The target is a DUF3224 domain-containing protein from Planctomycetota.

Target sequence: MRIQCEGWWQQEFLGKQAMEPLSLDFRDGAISGSGRDVVGPFTMTGMIREGSVAIDKQYVGQHSARYLGQFDGEGSMQGTWHIGTMTGPWMIYLRGKNAAGADVADVRIVGE

Starting binder sequence: MTYEEKMEALKKKDPSAEKFDKAFKKLRKRKGGKVYTKADMDEVLSAVPPEKRKFIIRVLYNPGANPN

Folding the sequences together gives this model.
């Protein structure tokens, strides 16, 4: 199930930076997708298991970040990102539409 | 390094970073703790010559980058 998401991350005094676009596919507990933010285009790969979220965010041709957190079961994920010793908060809302542009009726199933 | 330390070092290597710093400070005053959109950051970066934008962003946001 592919969802057009909204999200942000924060690094120290640089404020909250939007990830837009952000398109994530959720299948059998696996997460995959891509997006863009101020740093550049990136891919995401990871998993949801028992509400726990672990994502590897790879900026194309650059560094990667580890996103760790929780799915709330109601359409949002949040946690902390990690790049070496650097860390900060992130948030992703699963409030987008499927690939056909229809609203997603039940995003709770992405945690299953 | 803090943002201010990175920015001061970056200005020594590339004076165009001053334009980024001024524009970004205006954005921070205007929006405070809100989310900075792609449009917000595109406006900030428009104050910087296109060929300098990737370097400035890489220094500020890439933990392995060093302006010195």
């Amino acid at each position: 199930m592919r969802i057009q998401c909204e999200g942000w991350w924060q690094q120290e005094f640089l404020g909250k930076q939007a990830m837009e676009p952000l398109s994530l596919d959720f299948r059998d507990g696996a997460i995959s997708g891509s997006g863009r933010d101020v740093v550049g285009p990136f891919t995401m790969t990871g998993m949801i298991r028992e509400g726990s979220v672990a994502i590897d965010k790879q900026y194309v041709g650059q560094h990667s970040a580890r996103y760790l957190g929780q799915f709330d079961g109601e359409g949002s994920m949040q946690g902390t990102w990690h790049i070496g010793t650097m860390t900060g908060p992130w948030m992703i809302y699963l409030r987008g539409k499927n690939a056909a542009g229809a609203d997603v009726a039940d995003v709770r199933i992405v945690g299953e | 390094m803090t943002y201010e330390e990175k920015m001061e070092a970056l200005k020594k290597k590339d004076p165009s970073a001053e334009k980024f710093d001024k524009a970004f400070k205006k954005l921070r005053k205007r929006k405070g703790g809100k989310v900075y959109t792609k449009a917000d950051m595109d406006e900030v970066l428009s104050a910087v010559p296109p060929e300098k934008r990737k370097f400035i962003i890489r220094v500020l946001y890439n933990p392995g980058a060093n302006p010195n």

All structures and effects on binding described here were computed, and none has been tested by experiment.

## Variant 1: V35F

V35, in a binder loop, packed against the target's strand residues W8, K16 and A18. With phenylalanine in its place, the variant ranked about level with the parent, which was retained. The ring met the same partners, while elsewhere the binder gained some contacts around target F13 and lost others, including the hydrogen bond from its Y61 to target Q17. The site apparently had room for a larger nonpolar group without rewarding it.

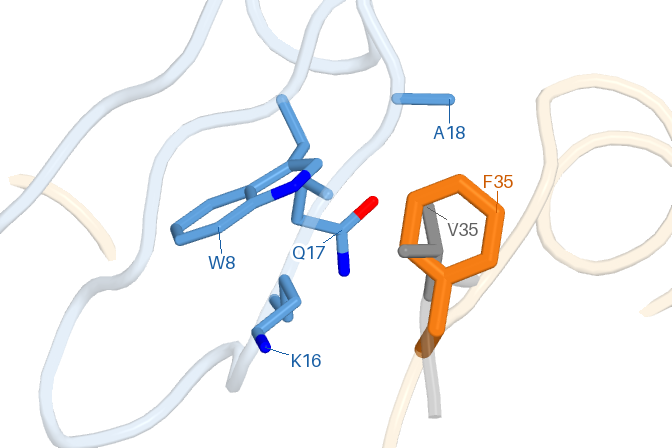
V35F beside target W8, K16, Q17 and A18, with the old side chain gray, the new one orange and target residues blue. Only one of the repeated predictions is pictured each time, with dashes for its possible hydrogen bonds; some don't hold up in repeat predictions, and the text doesn't count them.

## Variant 2: R28N

R28, on the binder's second helix, only grazed target F13. Shortening it to asparagine left the ranking essentially unchanged, and the substitution was not kept. N28 made no consistent contact with the target, suggesting that the arginine had contributed little in this parent.

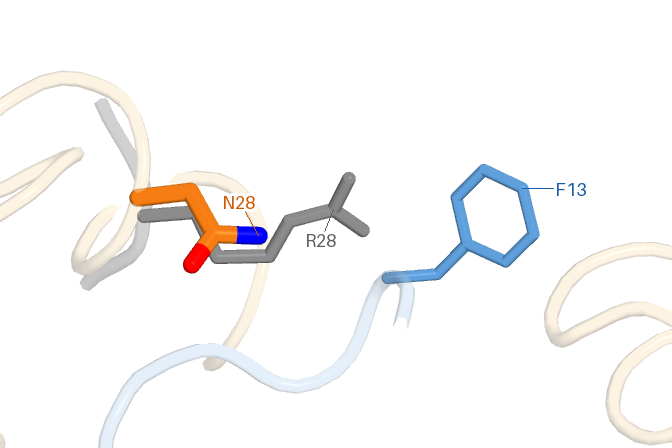
R28N and target F13.

## Variant 3: P63D

The binder's P63, in the loop after helix 4, lay against target H63, I83 and M86. The aspartate variant ranked lower than the parent. D63 merely brushed M86 and had left the other partners. A carboxylate is a poor match for a largely nonpolar patch, and removing the proline may also have loosened the loop.

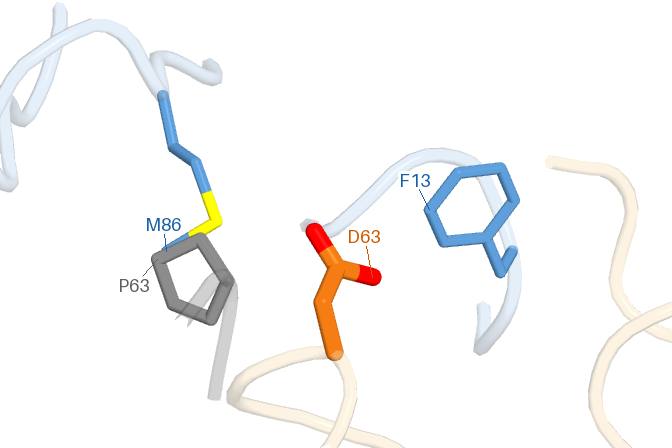
P63D with target F13 and M86, the old binder superimposed on the new pose.

## Variant 4: F24H

On helix 2, the binder's F24 packed against target L14. The modelled interface deteriorated when it became histidine. H24 still reached L14, but farther away binder K38 lost its packing and backbone hydrogen bond with target E20. The smaller, more polar ring was probably a poorer partner for leucine and may have altered how the binder sat.

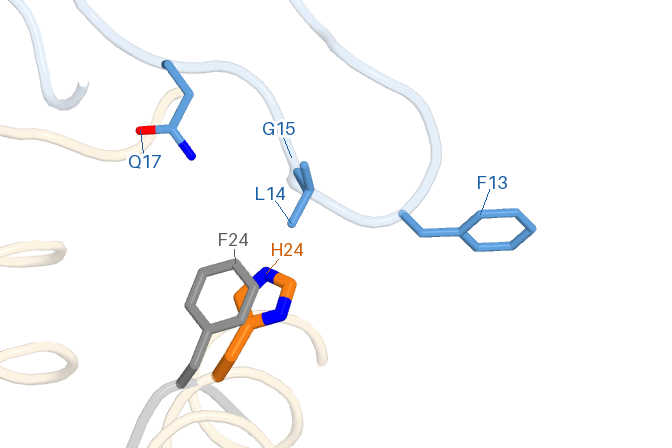
F24H among target F13, L14, G15 and Q17.

## Variant 5: I57V

I57, on binder helix 4, rested on the target's loop residues V38 and V39. Trimming it to valine gave a variant that ranked lower. V57 kept V39 but no longer touched target V38, so isoleucine's extra carbon seems to have been needed to cover this hydrophobic pair.

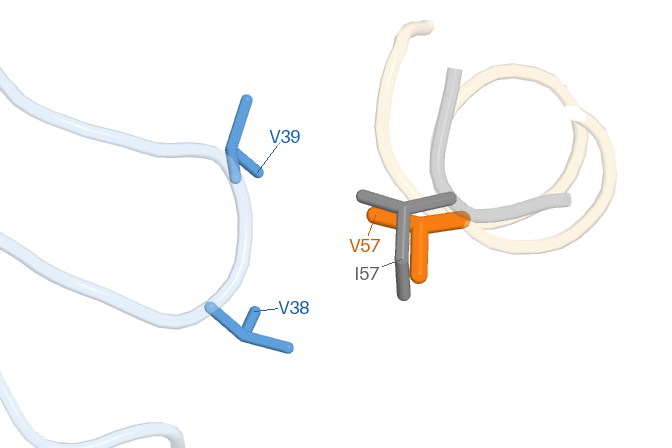
I57V next to target V38 and V39.

## Variant 6: F24T

Binder F24, the partner of target L14, was next replaced by threonine. This variant ranked far below the parent. T24 lost L14 and only skimmed F13; binder Y36 also stopped packing on target Q17, and binder K38 again came away from E20. Taken with the histidine result, this suggested that both bulk and hydrophobicity mattered at position 24.

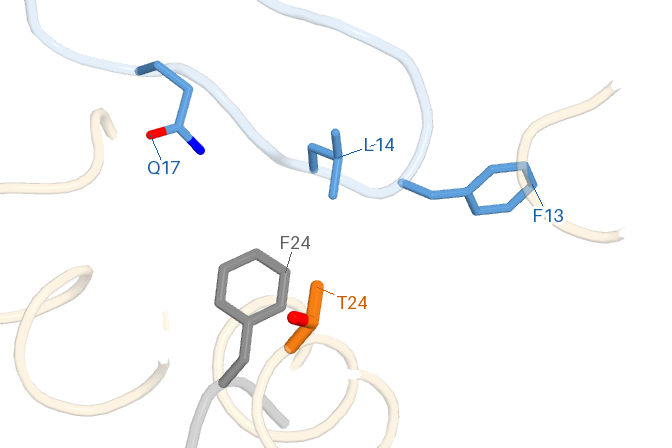
F24T with target F13, L14 and Q17.

## Variant 7: V35L, I57L and Y61F

In the parent, binder V35 touched target W8, K16 and A18, and I57 touched target V38 and V39. Y61, on helix 4, packed against target W9, L14, V38 and V39 and hydrogen-bonded to Q17. With leucine at the first two positions and phenylalanine at the third, the modelled interface deteriorated sharply.

L35 added a contact with Q17, L57 lost V39, and F61 gained Q11 but lacked the hydroxyl for the Q17 bond. These modest differences did not readily explain so large a drop, and no single substitution could be blamed.

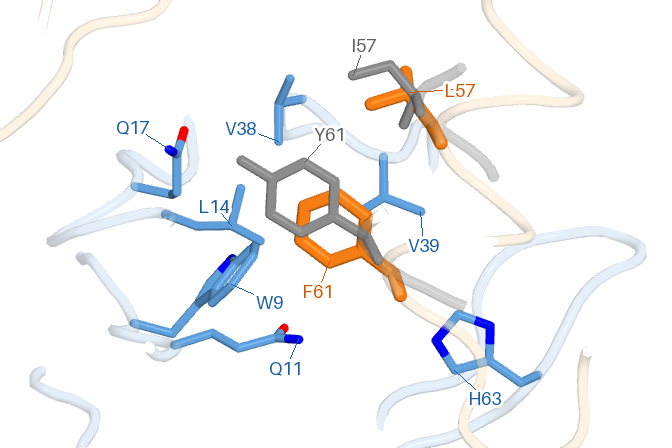
Y61F and I57L amid target W9, Q11, L14, Q17, V38, V39 and H63.

## Variant 8: V35Y

Tyrosine was placed at binder position 35, where valine lay on target W8, K16 and A18. The variant ranked much lower, and its placement on the target was too uncertain for contacts to be read. Since phenylalanine had been tolerated, the ring alone was an unlikely cause. The added hydroxyl may have lacked room or a hydrogen-bonding partner.

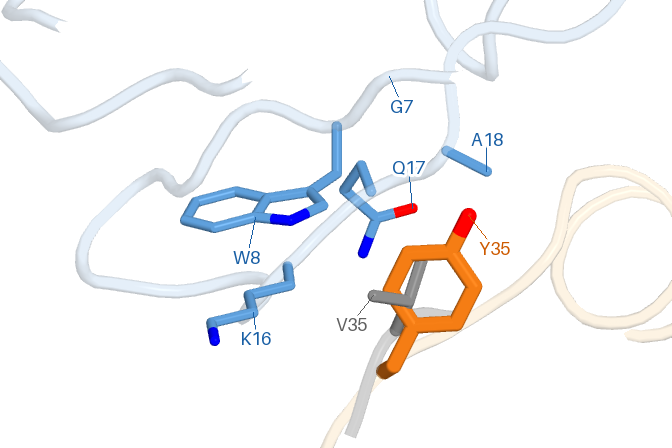
V35Y near target G7, W8, K16, Q17 and A18.

## Variant 9: F24N, I57R and N62T

These substitutions replaced binder F24, which touched target L14; I57, which touched target V38 and V39; and the loop residue N62, which touched target H63. Together they ranked far lower than the parent.

N24 and R57 hydrogen-bonded to the target backbone at F13 and V38 respectively, but gave up packing on L14 and V39. T62 stayed on H63, while binder K38 lost E20 and M41 lost Q17. The new polar bonds probably could not make up for the lost packing, though the individual effects were not separable.

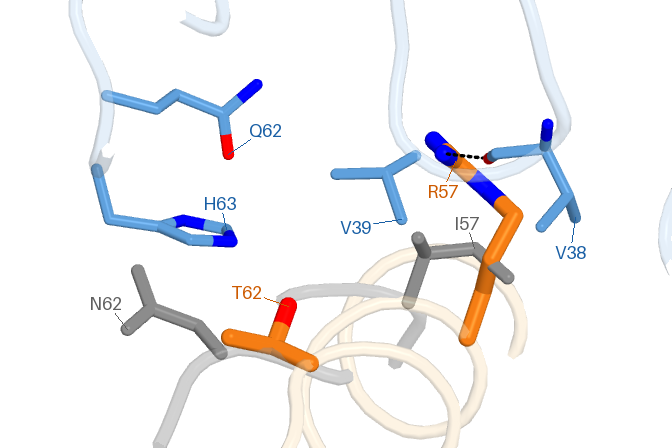
N62T and I57R with target V38, V39, Q62 and H63.

## Variant 10: Y3H, M41A and N62D

Binder Y3, on helix 1, touched target L14; M41, on helix 3, lay against target Q17 and V38; and N62 met target H63. Changing them to histidine, alanine and aspartate made the modelled interface deteriorate severely. No reliable binding arrangement emerged. Removing most of the methionine could have left a cavity, but either accompanying substitution might also have been responsible.

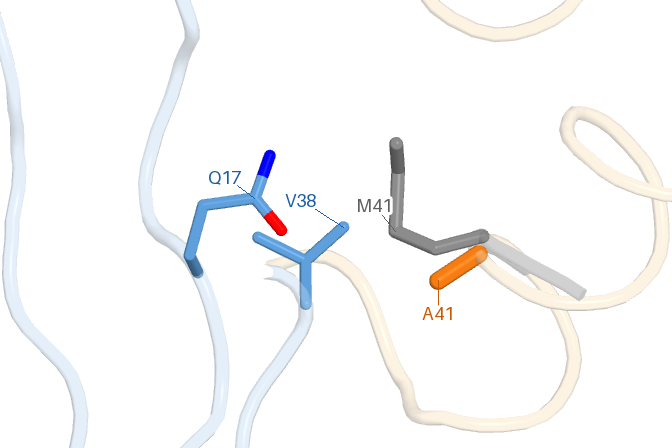
M41A with target Q17 and V38, the variant superimposed on the earlier design's pose.

## Variant 11: F24M, M41G and P63F

This variant altered binder F24, over target L14; M41, over target Q17 and V38; and P63, over target H63, I83 and M86. It ranked well below the parent by a large margin, and the model could not settle on a position for it. Glycine removes side-chain packing and tends to destabilize helices, which made it a plausible culprit, although none of these substitutions was tested alone.

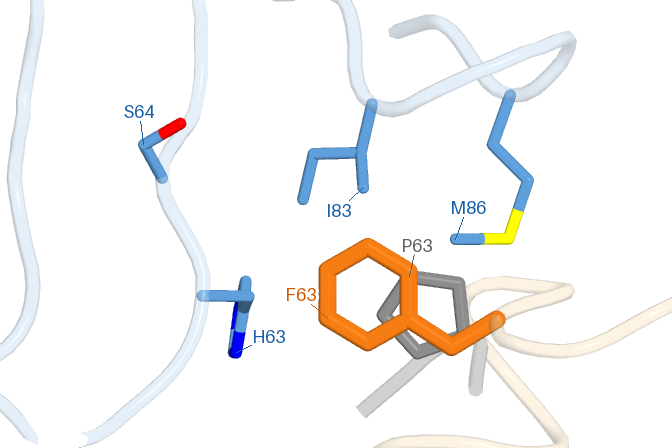
P63F beside target H63, S64, I83 and M86.

## Variant 12: M41L

Here the only change was leucine for binder M41, the residue against target Q17 and V38. The modelled interface deteriorated greatly, leaving no trustworthy pose to inspect. Leucine is hydrophobic and similar in size, but branched and shorter in reach. The site probably required methionine's slender, flexible shape, which would also fit the results of the variants carrying alanine or glycine there.

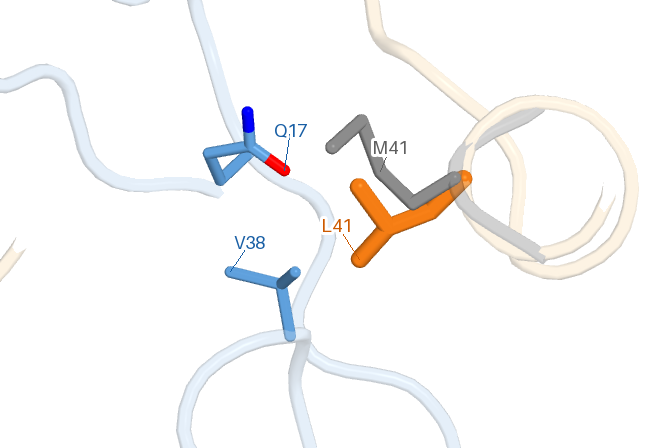
M41L with target Q17 and V38, the variant overlaid on the earlier design's pose.

## Variant 13: G64L

G64, in the binder's C-terminal loop, had no persistent contact with the target. With leucine there, the variant ranked higher and became the new parent. L64 packed on target I83, and binder Y3 picked up a contact with F13. The leucine likely extended the hydrophobic coverage begun by the neighboring P63, at a position that had offered no side chain.

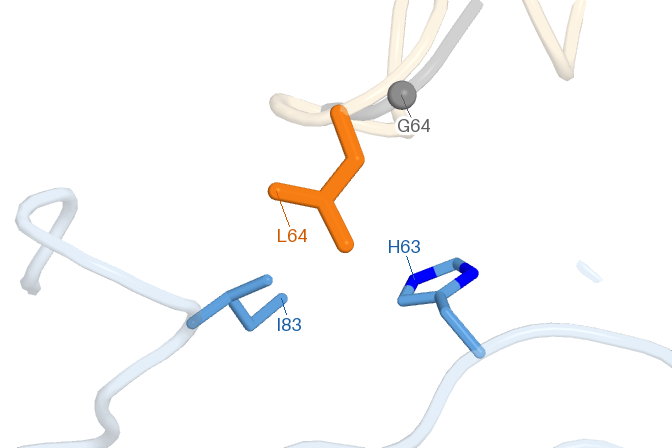
G64L next to target H63 and I83.

## Variant 14: V35E, K38R and L60Q

In the G64L parent, binder V35 packed on target W8, K16 and A18. K38, on helix 3, packed on target E20 and hydrogen-bonded to it through the backbone, and L60, on helix 4, made a backbone hydrogen bond to target Q11. The triple variant ranked far lower and yielded no dependable model of the complex. Putting a charge into valine's nonpolar seat may have been costly, but the arginine and glutamine could not be ruled out.

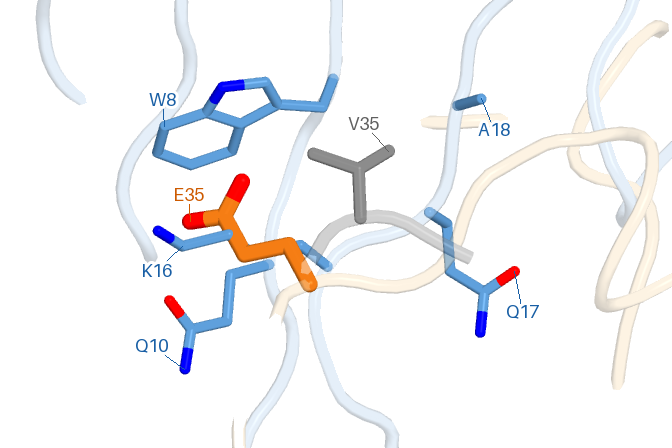
V35E with target W8, Q10, K16, Q17 and A18, the variant placed on the earlier design's pose.

## Variant 15: K38E

This substitution reversed the charge of binder K38, which packed against target E20 and bonded to it through the backbone. The modelled interface improved, and the variant was carried forward. E38 preserved both interactions and formed a salt bridge with target R36, which presumably outweighed having a like charge close to E20. The lysine had shown no salt bridge to E20, and a backbone bond need not depend on side-chain charge.

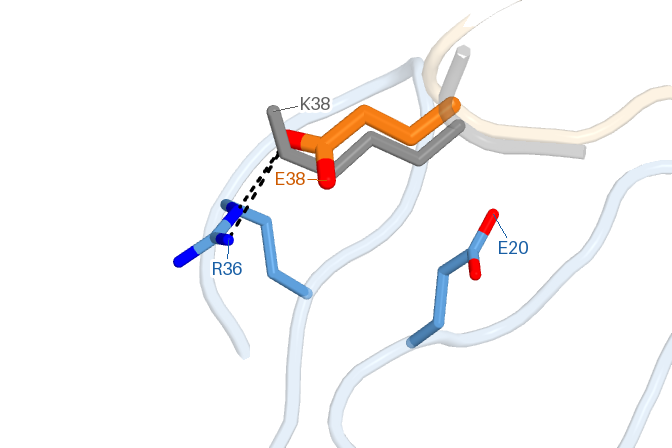
K38E with target E20 and R36.

## Variant 16: M7L, E38S and Y61F

Binder M7, on helix 1, had no stable target contact, whereas E38 engaged target E20 and R36. Y61 now packed on target W9, L14, Q17, V38 and V39 and hydrogen-bonded to Q17. The variant ranked higher than its parent, and all three substitutions were kept.

S38 gave up the salt bridge, but retained the backbone bond, removed the like-charge pairing and added a hydrogen bond to E20. L7 still had no steady contact. F61 lost W9, V39 and the Q17 hydrogen bond; elsewhere binder I57 lost V39, and binder E4 gained F13. The better match to E20 was a plausible source of the gain, but was not isolated. Y61F had also appeared in the much lower-ranked variant 7, so its own effect remained unclear.

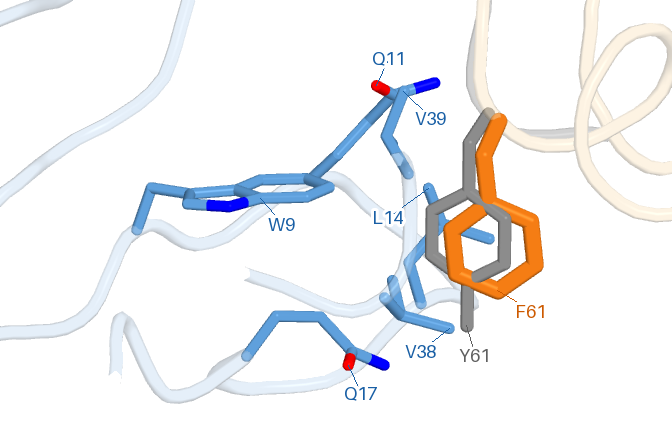
Y61F among target W9, Q11, L14, Q17, V38 and V39.

## Variant 17: R58K

R58, on binder helix 4, packed against target Q62. Exchanging it for lysine made no appreciable difference to the ranking, and the parent stayed. K58 had no lasting target contact, so the Q62 interaction seemed dispensable.

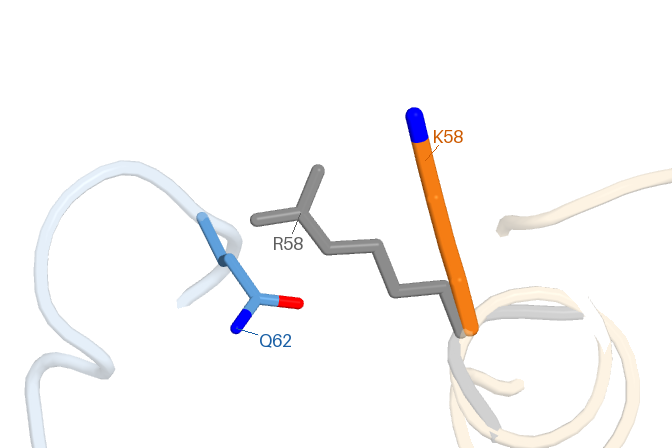
R58K and target Q62.

## What the predictions favor

The best design was variant 16, which differed from the start by M7L, K38S, Y61F and G64L. It ranked far higher than the starting binder, and its interface was predicted with confidence.

Final binder sequence: MTYEEKLEALKKKDPSAEKFDKAFKKLRKRKGGKVYTSADMDEVLSAVPPEKRKFIIRVLFNPLANPN

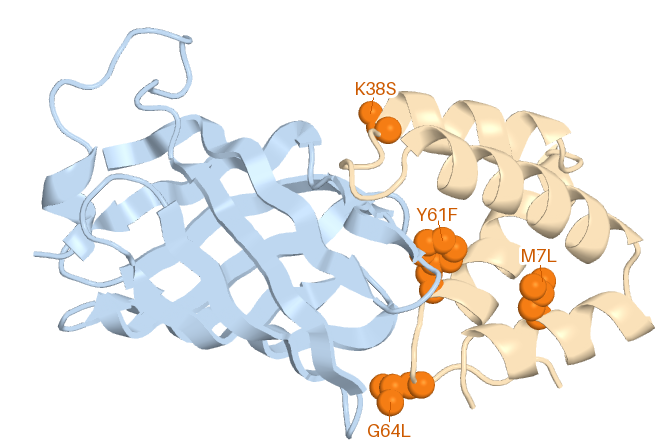
The final complex, with the target pale blue, the binder pale orange and side chains that differ from the start as orange spheres.

The predictions favored closely fitted nonpolar side chains across most of this surface. On the binder, that meant phenylalanine at 24 against target L14, methionine at 41 against target Q17 and V38, and isoleucine at 57 against target V38. Position 61 stayed aromatic over L14, Q17 and V38, and a high rank was possible without its hydroxyl. Proline at 63 covered target I83 and M86, with leucine at 64 adding to the packing on I83.

Valine or phenylalanine suited binder position 35, beside the backbone hydrogen bonds from binder Y36 to target K16 and A18, which persisted in the final design although Y36 was never varied. At binder position 38, the models favored keeping the backbone bond to target E20 and using glutamate to reach target R36 or, in combination with other changes, serine to bond to E20. Binder positions 28 and 58 tolerated the substitutions tried.

The changes to avoid, by these predictions, were smaller polar residues at binder position 24, tyrosine at 35, a shorter side chain at 57 and aspartate at 63. Even a conservative exchange could be costly, as leucine was at 41, so shape appeared to matter as well as hydrophobicity.